A tryptophan in a loop stands out on the target, a HEPN domain-containing protein. The loop runs beside helices rich in acidic residues, so a binder here meets greasy and charged surface side by side. The binder is a nanobody, and both chains are numbered straight along the sequence shown.

Target sequence: MNQDKIIKDLVCKWIKKAKNDLLSAERELSFEDPITDVVCFHCQQSAEKYLKAFLVHHQVYFPMTHRILELLELCATIDLSFREELEDADILTDYAVELRYPDIWLETGIEESKEALEIAKKVKEFVLKKLGVESDKNTKQNQT

Starting nanobody: EVQLVESGGGLVQAGGSLRLSCVASGITYSHHIKAWYRQPPGNERDWVATIGRYKTKYADSVKGRFTVSRDNAKNTLYLQMNSLEPEDTATYYCWDGYYDIWGQGTLVTVSS

Here is the predicted structure of the unmutated complex.
């Protein structure tokens, strides 16, 4: 039994899901008429899953939540810099709410979705650095 | 524990104005999405207005007469209601999107 391998495999699963959400947001935003609500939703999902990957790595329990600040507070119990550097990412939390309450939803726009994407990328880069995972840039260079 | 408490309801004549408040207690804050709903006597709860980080949105029946706003320093959501009509008679509820919770409501009665 290798607990470290089980934890590492689970962390990789969370990172893969988080990466797929970010890729989905990037692809949708690249269209001429993107569905910006979908972009913002996937940005929230990506940030949520990267933070959960960090918590799984450190074996910190977390509830089923979409609230980014709640996850950041848990991460901060391990590394205070999460709260200090990523607090602004909590603006993404609202995008998890919108799909459950369509009559109250406020339509997003292109500039809002670009902001959401930049925040989600910041969360990705921060979490991967803290986990010691190389960026995709290094992988692409090795392919040539 | 986070709770929402509405206030400012009461009896008002048609054409009058009223300002509702919704105070969040037990914790901070937010820039997050919030809304007002209302429930007319014997009817379902209807959406009234939404305030998010960047924008507001109103039900057609209240657009131009009602204004949603907030004071994040006071953890307070407001609904300014002008040009009130008897059809605006309802119990008004606030909703917080971050915690997905409701207040207990405040009754507004508009007399003709």
């Amino acid at each position: 039994m290798n607990q470290d391998k089980i934890i590492k495999d689970l962390v990789c699963k969370w990172i893969k899901k988080a990466k797929n959400d970010l890729l989905s947001a990037e692809r949708e935003l690249s269209f001429e008429d993107p569905i910006t609500d979908v972009v913002c939703f996937h940005c929230q999902q990506s940030a949520e899953k990267y933070l959960k990957a960090f918590l799984v790595h450190h074996q910190v329990y977390f509830p089923m939540t979409h609230r980014i600040l709640e996850l950041l507070e848990l991460c901060a119990t391990i590394d205070l810099s999460f709260r200090e550097e990523l607090e602004d990412a909590d603006i993404l939390t609202d995008y998890a709410v919108e799909l459950r309450y369509p009559d109250i939803w406020l339509e997003t726009g292109i500039e809002e979705s670009k902001e959401a994407l930049e925040i989600a990328k910041k969360v990705k880069e921060f979490v991967l650095k803290k986990l010691g995972v190389e960026s995709d840039k290094n992988t692409k260079q090795n392919q040539t | 524990e986070v709770q929402l408490v509405e206030s400012g309801g009461g009896l008002v004549q048609a054409g009058g104005s009223l300002r509702l408040s919704c105070v969040a207690s037990g914790i901070t804050y937010s820039h997050h999405i919030k809304a007002w709903y209302r429930q007319p006597p014997g009817n379902e709860r209807d959406w009234v207005a939404t305030i998010g980080r960047y924008k507001t949105k109103y039900a057609d029946s209240v657009k131009g007469r009602f204004t949603v706003s907030r004071d994040n320093a006071k953890n307070t959501l407001y609904l300014q209601m002008n040009s009130l009509e008897p059809e605006d008679t309802a119990t008004y509820y606030c909703w917080d999107g971050y915690y997905d919770i409701w207040g207990q409501g405040t009754l507004v009665t508009v007399s003709s």

That tryptophan is W105 of the target, flanked by the target's I104 and L106. In the starting model, the nanobody's T50, K55 and K57, all in CDR2, lie along this loop. Its Y54 reaches the target's E112 and E115. From CDR1, H32 and I33 meet the target's D90 and D94. From CDR3, W95 rests against V97, Y101 and I104 of the target, Y98 meets R67, D90 and T93, and D100 pairs with R100. Each structure is modelled, and how each change affects binding is inferred from the predicted interface, not measured. The template is the best design so far, and each variant is compared with it.

## Variant 1: Y54→P and K55→F

Q: Two neighbours at the tip of CDR2 change together: a tyrosine becomes proline and a lysine becomes phenylalanine. How does the pair compare with the template?

A: It scores below the template, which stays as it is. In the template, Y54 hydrogen-bonds to the target's E115 and lies against E112, while K55 covers L106 and hydrogen-bonds to the backbone of E107. The variant has no reliably modelled pose, so its new contacts can't be read. Both substitutions remove polar groups that face an acidic patch, which may contribute, but the two effects can't be separated.

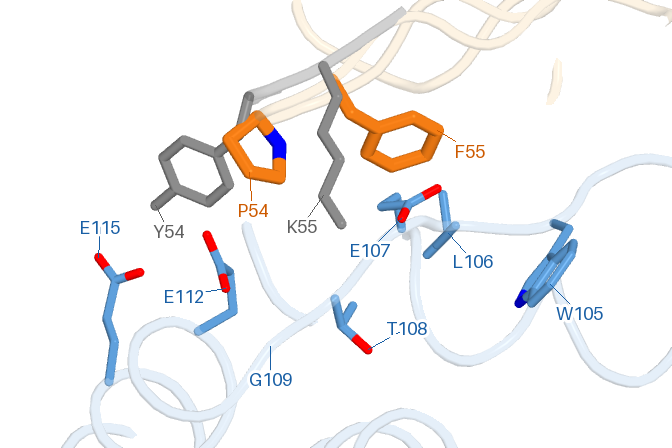
Close-up of Y54→P and K55→F near the target's W105, L106, E107, T108, G109, E112 and E115, with old side chains gray, new ones orange and target residues blue. Dashes in these pictures mark polar contacts in a single prediction; the text follows the consensus of the predictions, so the two can differ.

## Variant 2: I51→L, G52→S, G97→R and D100→S

Q: Two substitutions fall in CDR2 and two in CDR3, where a glycine becomes arginine and an aspartate becomes serine. What happens to predicted affinity?

A: It falls sharply, and the template is kept. I51, G52 and G97 make only marginal contact with the target in the template. D100 does much more: it forms a salt bridge with the target's R100 and hydrogen-bonds to Y101. The model doesn't settle on a dependable pose for the variant. A plausible inference is charge: an acid facing R100 is lost as a positive arginine arrives nearby. The set was tested only as a whole.

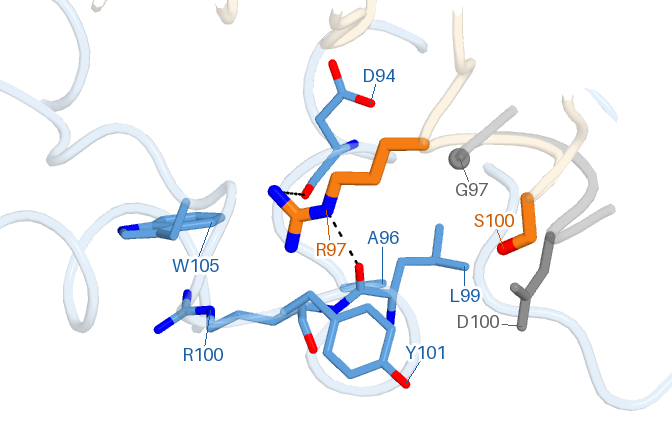
Close-up of G97→R and D100→S near the target's D94, A96, L99, R100, Y101 and W105.

## Variant 3: H31→G, K34→M, K55→G and G97→L

Q: This set touches all three CDRs, with H31 and K34 in CDR1, K55 in CDR2 and G97 in CDR3. Does it improve on the template?

A: No, the variant is predicted to bind more weakly, and the template remains. Of the four original residues, only K55 has substantial contacts, with the target's L106 and the backbone of E107. H31 and G97 lie at the margin, and K34 has no steady partner. Glycine has no side chain to replace what K55 offers, which may be part of the cost. With no trustworthy pose for the variant, the contacts can't settle the matter.

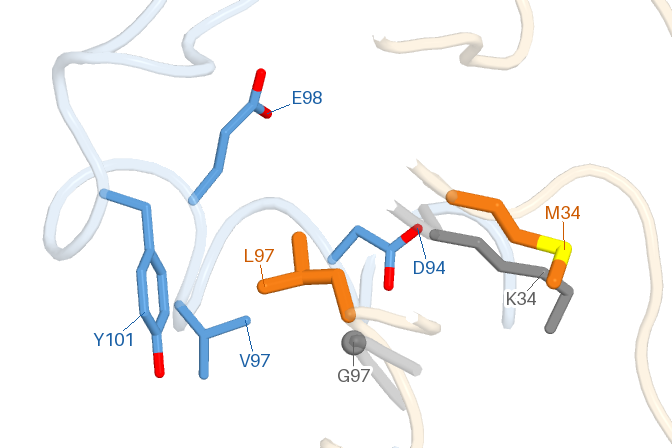
Close-up of K34→M and G97→L near the target's D94, V97, E98 and Y101.

## Variant 4: H31→N and W95→L

Q: A CDR1 histidine becomes asparagine, and the large tryptophan at the start of CDR3 becomes leucine. Is the smaller CDR3 side chain a gain or a loss?

A: The pair is predicted to be advantageous, and it becomes the new template. L95 gives up W95's contact with the target's V97 but still meets Y101 and I104. Meanwhile the nanobody's I33 and A35 reach I104, and Y98 gains a hydrogen bond to D90. Leucine's smaller size may let neighbours settle closer. Residue 31 stays marginal either way, though the two substitutions were never separated.

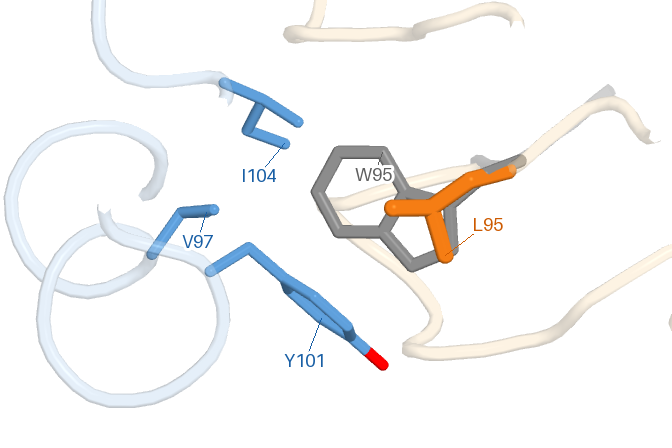
Close-up of W95→L near the target's V97, Y101 and I104.

## Variant 5: Y54→N and K57→H

Q: Two CDR2 residues change, a tyrosine to asparagine and a lysine to histidine. Where does the score land?

A: Level with the template, so neither substitution is carried forward. N54 loses Y54's contacts with the target's E112 and E115. H57 rests against W105, whereas K57 covers L106 and hydrogen-bonds to the backbone of W105. The framework residues Y37 and W47 also lose I104. These contacts don't explain why the score holds steady.

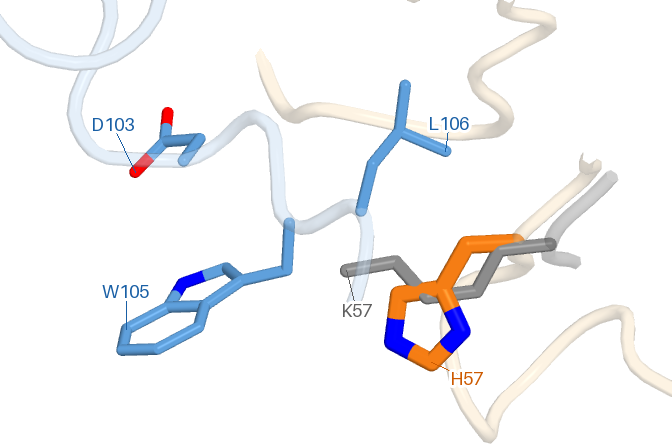
Close-up of K57→H near the target's D103, W105 and L106.

## Variant 6: K55→N

Q: A single CDR2 substitution swaps a long, positive side chain for a short, neutral one. Does predicted affinity change?

A: Hardly at all: the substitution is predicted to be tolerated, and the template stays. N55 keeps both of K55's contacts, against the target's L106 and with the backbone of E107. Y37 and W47 lose their contact with I104. Asparagine is still polar, which probably lets it keep the hydrogen bond without the charge.

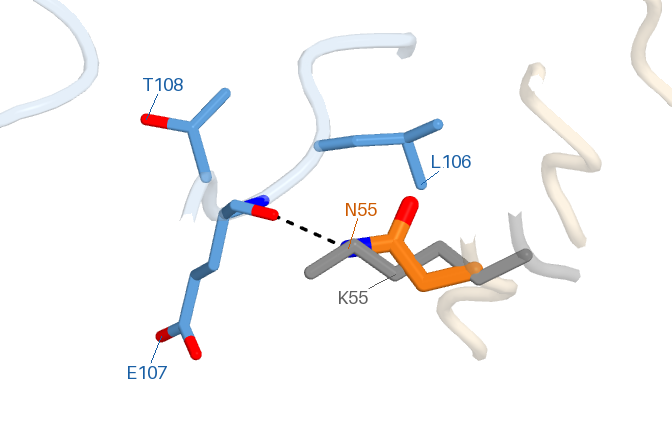
Close-up of K55→N near the target's L106, E107 and T108.

## Variant 7: K57→S

Q: Here the CDR2 lysine at position 57 alone becomes serine, far shorter and uncharged. What does the model predict?

A: The variant scores above the template and replaces it. S57 keeps the hydrogen bond to the backbone of the target's W105 and rests against W105 instead of L106. W47 and T50 now reach W105 too, while A35 and Y37 lose I104. The likely reason is size: a small polar residue may leave its neighbours room beside the tryptophan. As the only substitution, it can take the credit.

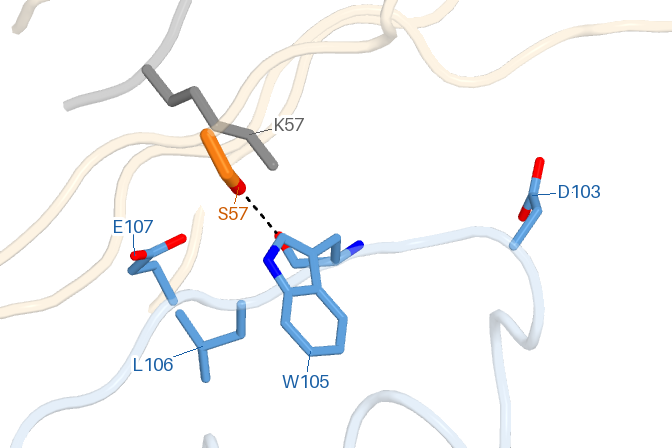
Close-up of K57→S near the target's D103, W105, L106 and E107.

## Variant 8: Y29→P, I33→L, K55→N and G97→A

Q: CDR1 receives a proline and a leucine, CDR2 the asparagine seen earlier, and CDR3 an alanine in place of glycine. How does the set fare?

A: Predicted affinity rises, and all four substitutions enter the template. N55 hydrogen-bonds to the target's E112 and the backbone of E107, where K55 had only rested against E107 and T108. L33 adds contact with I104, and A97 adds contact with Y101. Residue 29 has no steady contact before or after. The new polar contacts at 55 may help, but the gain belongs to the set as a whole.

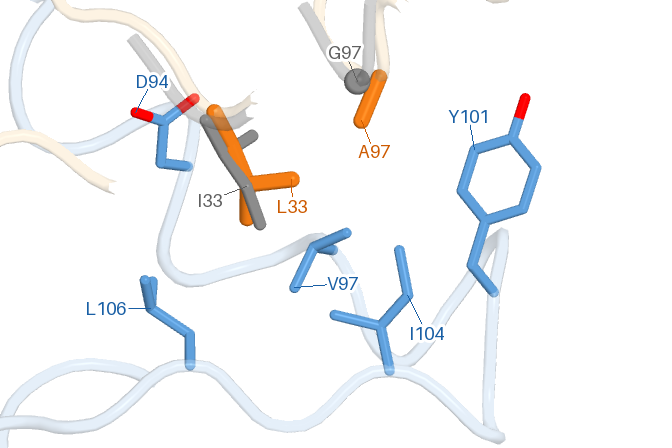
Close-up of I33→L and G97→A near the target's D94, V97, Y101, I104 and L106.

## Variant 9: L33→I, Y54→R, N55→K and S57→K

Q: Isoleucine returns in CDR1, lysines return at 55 and 57, and Y54 becomes arginine. Does more positive charge suit the acidic surface?

A: Not in this combination, which scores far below the template; the template holds. New salt bridges do appear, from R54 and R53 to the target's E115 and from K55 to E112. However, K57 shifts from W105 to L106, keeping only its hydrogen bond to the W105 backbone, and W47 and T50 lose W105. The bulkier lysine at 57 may crowd this area, though four substitutions share the result.

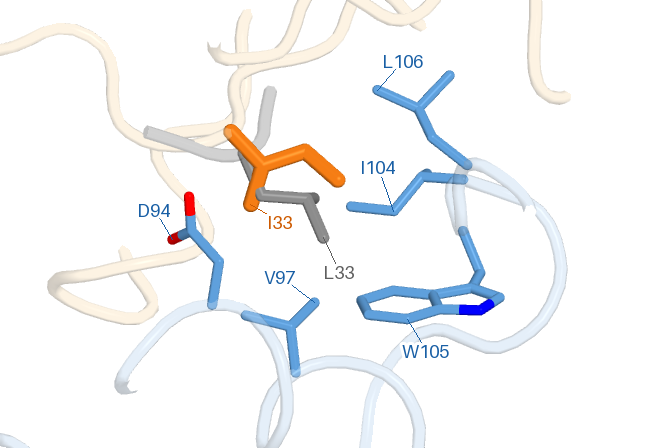
Close-up of L33→I near the target's D94, V97, I104, W105 and L106.

## Variant 10: Y54→F, N55→R, S57→K and L95→W

Q: Three CDR2 residues change, and tryptophan returns at position 95 in CDR3. What becomes of the score?

A: The combination is predicted to be severely damaging, so the template is unchanged. F54 still meets the target's E112 but loses the hydrogen bond to E115. R55 forms a salt bridge with E112, and W95 regains I104. K57, however, rests on L106 and loses S57's hydrogen bonds to the backbones of W105 and E107, while Y37 lets go of D103. Lost polar contacts may outweigh the added charge and bulk, but no single substitution can be blamed.

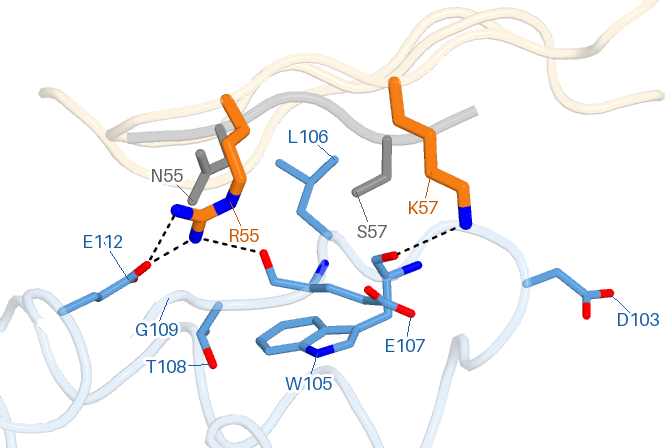
Close-up of N55→R and S57→K near the target's D103, W105, L106, E107, T108, G109 and E112.

## Variant 11: Y54→R and L95→G

Q: A CDR2 tyrosine becomes arginine, and a CDR3 leucine becomes glycine. Does the pair help?

A: The variant is predicted to bind more weakly, and the template stays. R54 keeps contact with the target's E112 and forms a salt bridge with E115, as does R53. G95 loses L95's contact with Y101. Glycine offers no side chain to cover that residue, a likely but unisolated part of the cost.

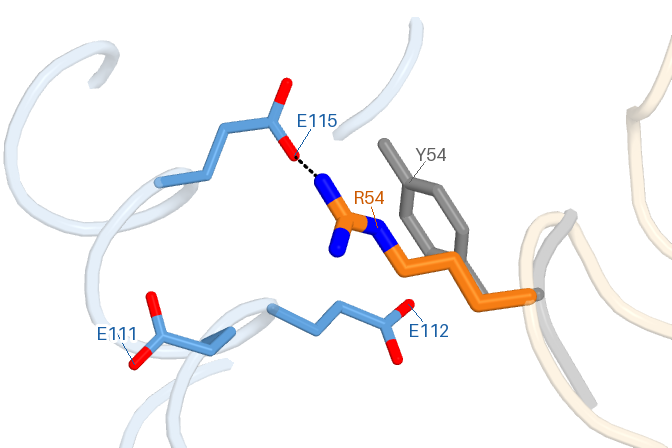
Close-up of Y54→R near the target's E111, E112 and E115.

## Variant 12: T50→A, G52→M, Y98→F and Y99→F

Q: Two CDR2 substitutions join two in CDR3 that each strip a hydroxyl from a tyrosine. Is the result higher or lower?

A: Predicted affinity is lower, and the template is retained. A50 loses T50's hydrogen bond to the W105 backbone and nearly all its contact with the target's loop. M52 finds the target's Y95. F98 loses D90, while residue 99 stays at the edge of R67 either way. The lost polar groups at 50 and 98 are reasonable suspects, but this set can't rank them.

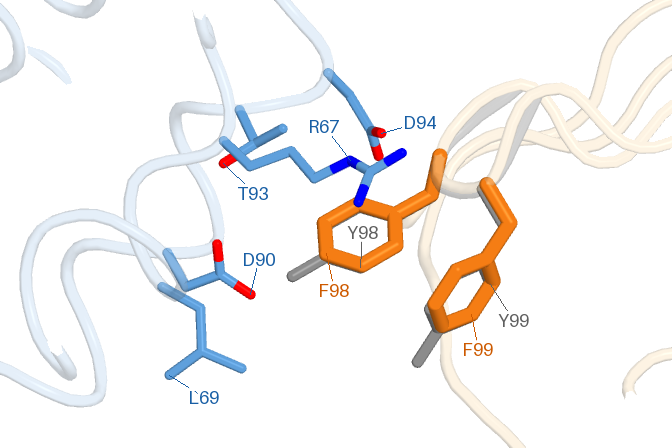
Close-up of Y98→F and Y99→F near the target's R67, L69, D90, T93 and D94.

## Variant 13: Y99→F

Q: Now the CDR3 tyrosine at 99 changes alone. Does its hydroxyl matter?

A: Apparently not: the variant scores on a par with the template, which is kept. Residue 99 only grazes the target's R67 before and after. A97 loses its backbone hydrogen bond to R100, without a visible effect on the score. The hydroxyl probably has no important partner here.

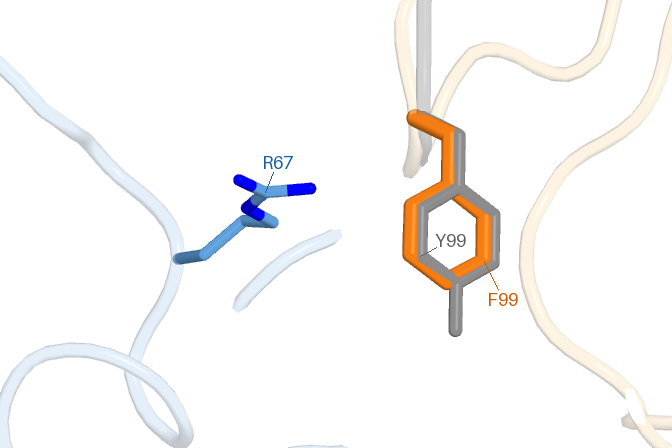
Close-up of Y99→F near the target's R67.

## Variant 14: Y98→F

Q: The neighbouring CDR3 tyrosine loses its hydroxyl, again on its own. Is this one equally neutral?

A: No, this substitution is predicted to be damaging, and the template stays. F98 keeps its backbone hydrogen bond to the target's R67 and its contacts with R67 and T93, but it loses both the hydrogen bond and the contact with D90. A new salt bridge from D100 to R67 doesn't make up the difference. Phenylalanine can't hydrogen-bond through its side chain, which likely explains the loss.

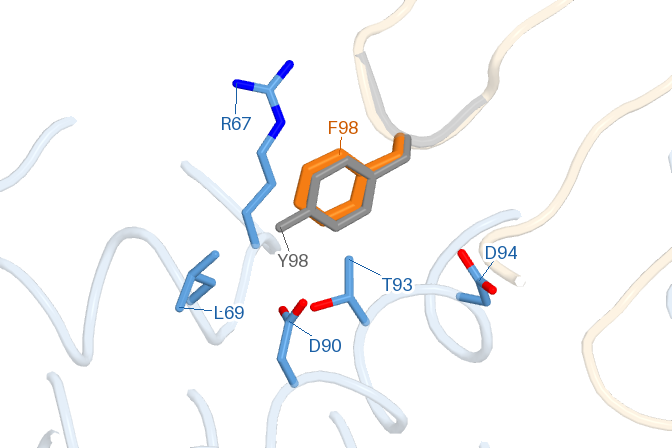
Close-up of Y98→F near the target's R67, L69, D90, T93 and D94.

## Variant 15: L33→I

Q: In CDR1, leucine reverts to isoleucine with nothing else altered. Does the choice between them matter?

A: Very little, since the score matches the template's, which is kept. I33 holds its backbone hydrogen bond to the target's D94 and its contacts with D94, V97 and L106, losing only I104. The two side chains are similar in size and greasiness, so near-equivalence is unsurprising.

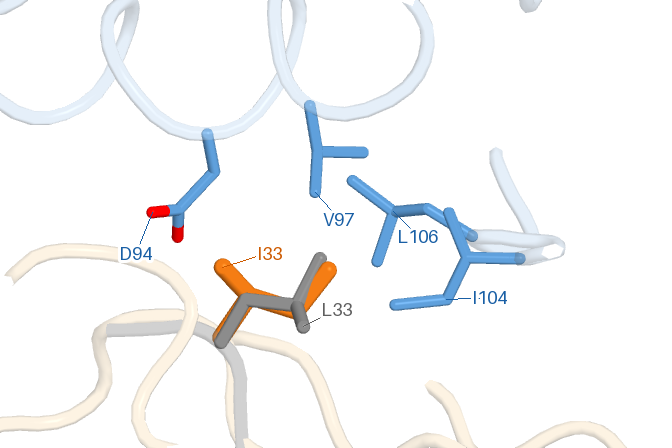
Close-up of L33→I near the target's D94, V97, I104 and L106.

## Variant 16: N55→G and S57→K

Q: Two CDR2 positions change: asparagine becomes glycine, and serine goes back to lysine. How does the pair compare?

A: It scores far below the template, which is kept. G55 loses the hydrogen bonds to the target's E112 and the E107 backbone. K57 keeps its bond to the W105 backbone but moves its contact to L106, as W47 loses W105 and Y37 loses D103. Removing a polar side chain at 55 and adding bulk at 57 may both hurt; the pair doesn't say which dominates.

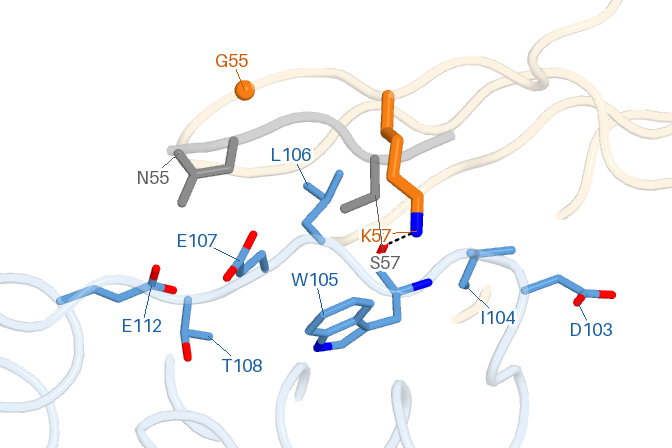
Close-up of N55→G and S57→K near the target's D103, I104, W105, L106, E107, T108 and E112.

## Variant 17: G52→A, N55→Y, L95→Y and D100→N

Q: Two CDR2 positions gain larger side chains, and in CDR3 leucine becomes tyrosine while aspartate becomes its neutral relative. What is the outcome?

A: Predicted affinity drops steeply, and the template stands. Y55 covers the target's E107, T108 and G109 but loses N55's hydrogen bonds. Y95 still meets Y101, and A52 stays marginal. N100 rests against R100 without D100's salt bridge, and its hydrogen bond to Y101 is gone. The missing negative charge is a likely contributor, though not an isolated one.

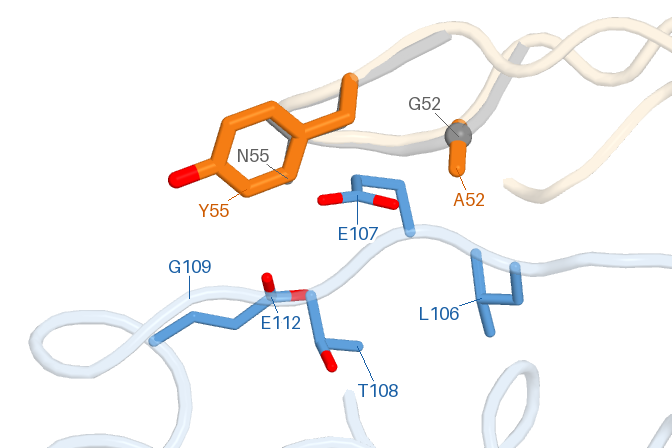
Close-up of G52→A and N55→Y near the target's L106, E107, T108, G109 and E112.

## The design that remains

The best design is therefore the template set by variant 8. It differs from the start by Y29→P, H31→N, I33→L, K55→N, K57→S, W95→L and G97→A, and it scores far above it.

Final nanobody: EVQLVESGGGLVQAGGSLRLSCVASGITPSNHLKAWYRQPPGNERDWVATIGRYNTSYADSVKGRFTVSRDNAKNTLYLQMNSLEPEDTATYYCLDAYYDIWGQGTLVTVSS

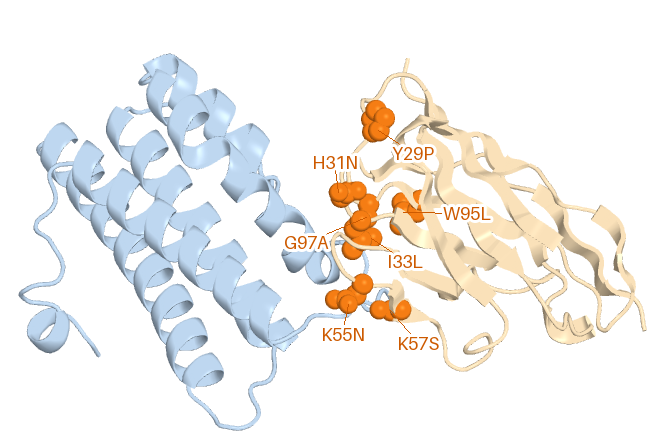
The whole final complex, with the target pale blue, the binder pale orange and the side chains that differ from the start shown as orange spheres.

## What this target wants from a binder

The clearest lessons come from substitutions tested alone. Beside the target's W105, the predictions favor a small polar residue at 57: serine improves on lysine, and every set that restores lysine scores far lower. Facing D90, they favor tyrosine at 98, hydroxyl included. At 99 that hydroxyl is dispensable, and at 33 leucine and isoleucine serve about equally well against the greasy surface around V97.

Other lessons are less certain, because the substitutions came in groups. Asparagine at 55 is neutral alone and belongs to a winning set, while glycine, phenylalanine, tyrosine, arginine and lysine there appear only in sets that lose to their templates. Leucine at 95 arrives with a gain, and sets replacing it with tryptophan, glycine or tyrosine all do worse. An acid at 100 is the natural partner for the target's R100, and both sets that remove it fall far behind. Tyrosine at 54 suits E112 and E115 on paper, yet one set without it breaks even, so its importance remains open.

The predictions advise against assuming that more positive charge will win on this acidic surface: several losing variants gain salt bridges to E112 or E115. Keeping the small, polar fit around W105 looks like the better guide.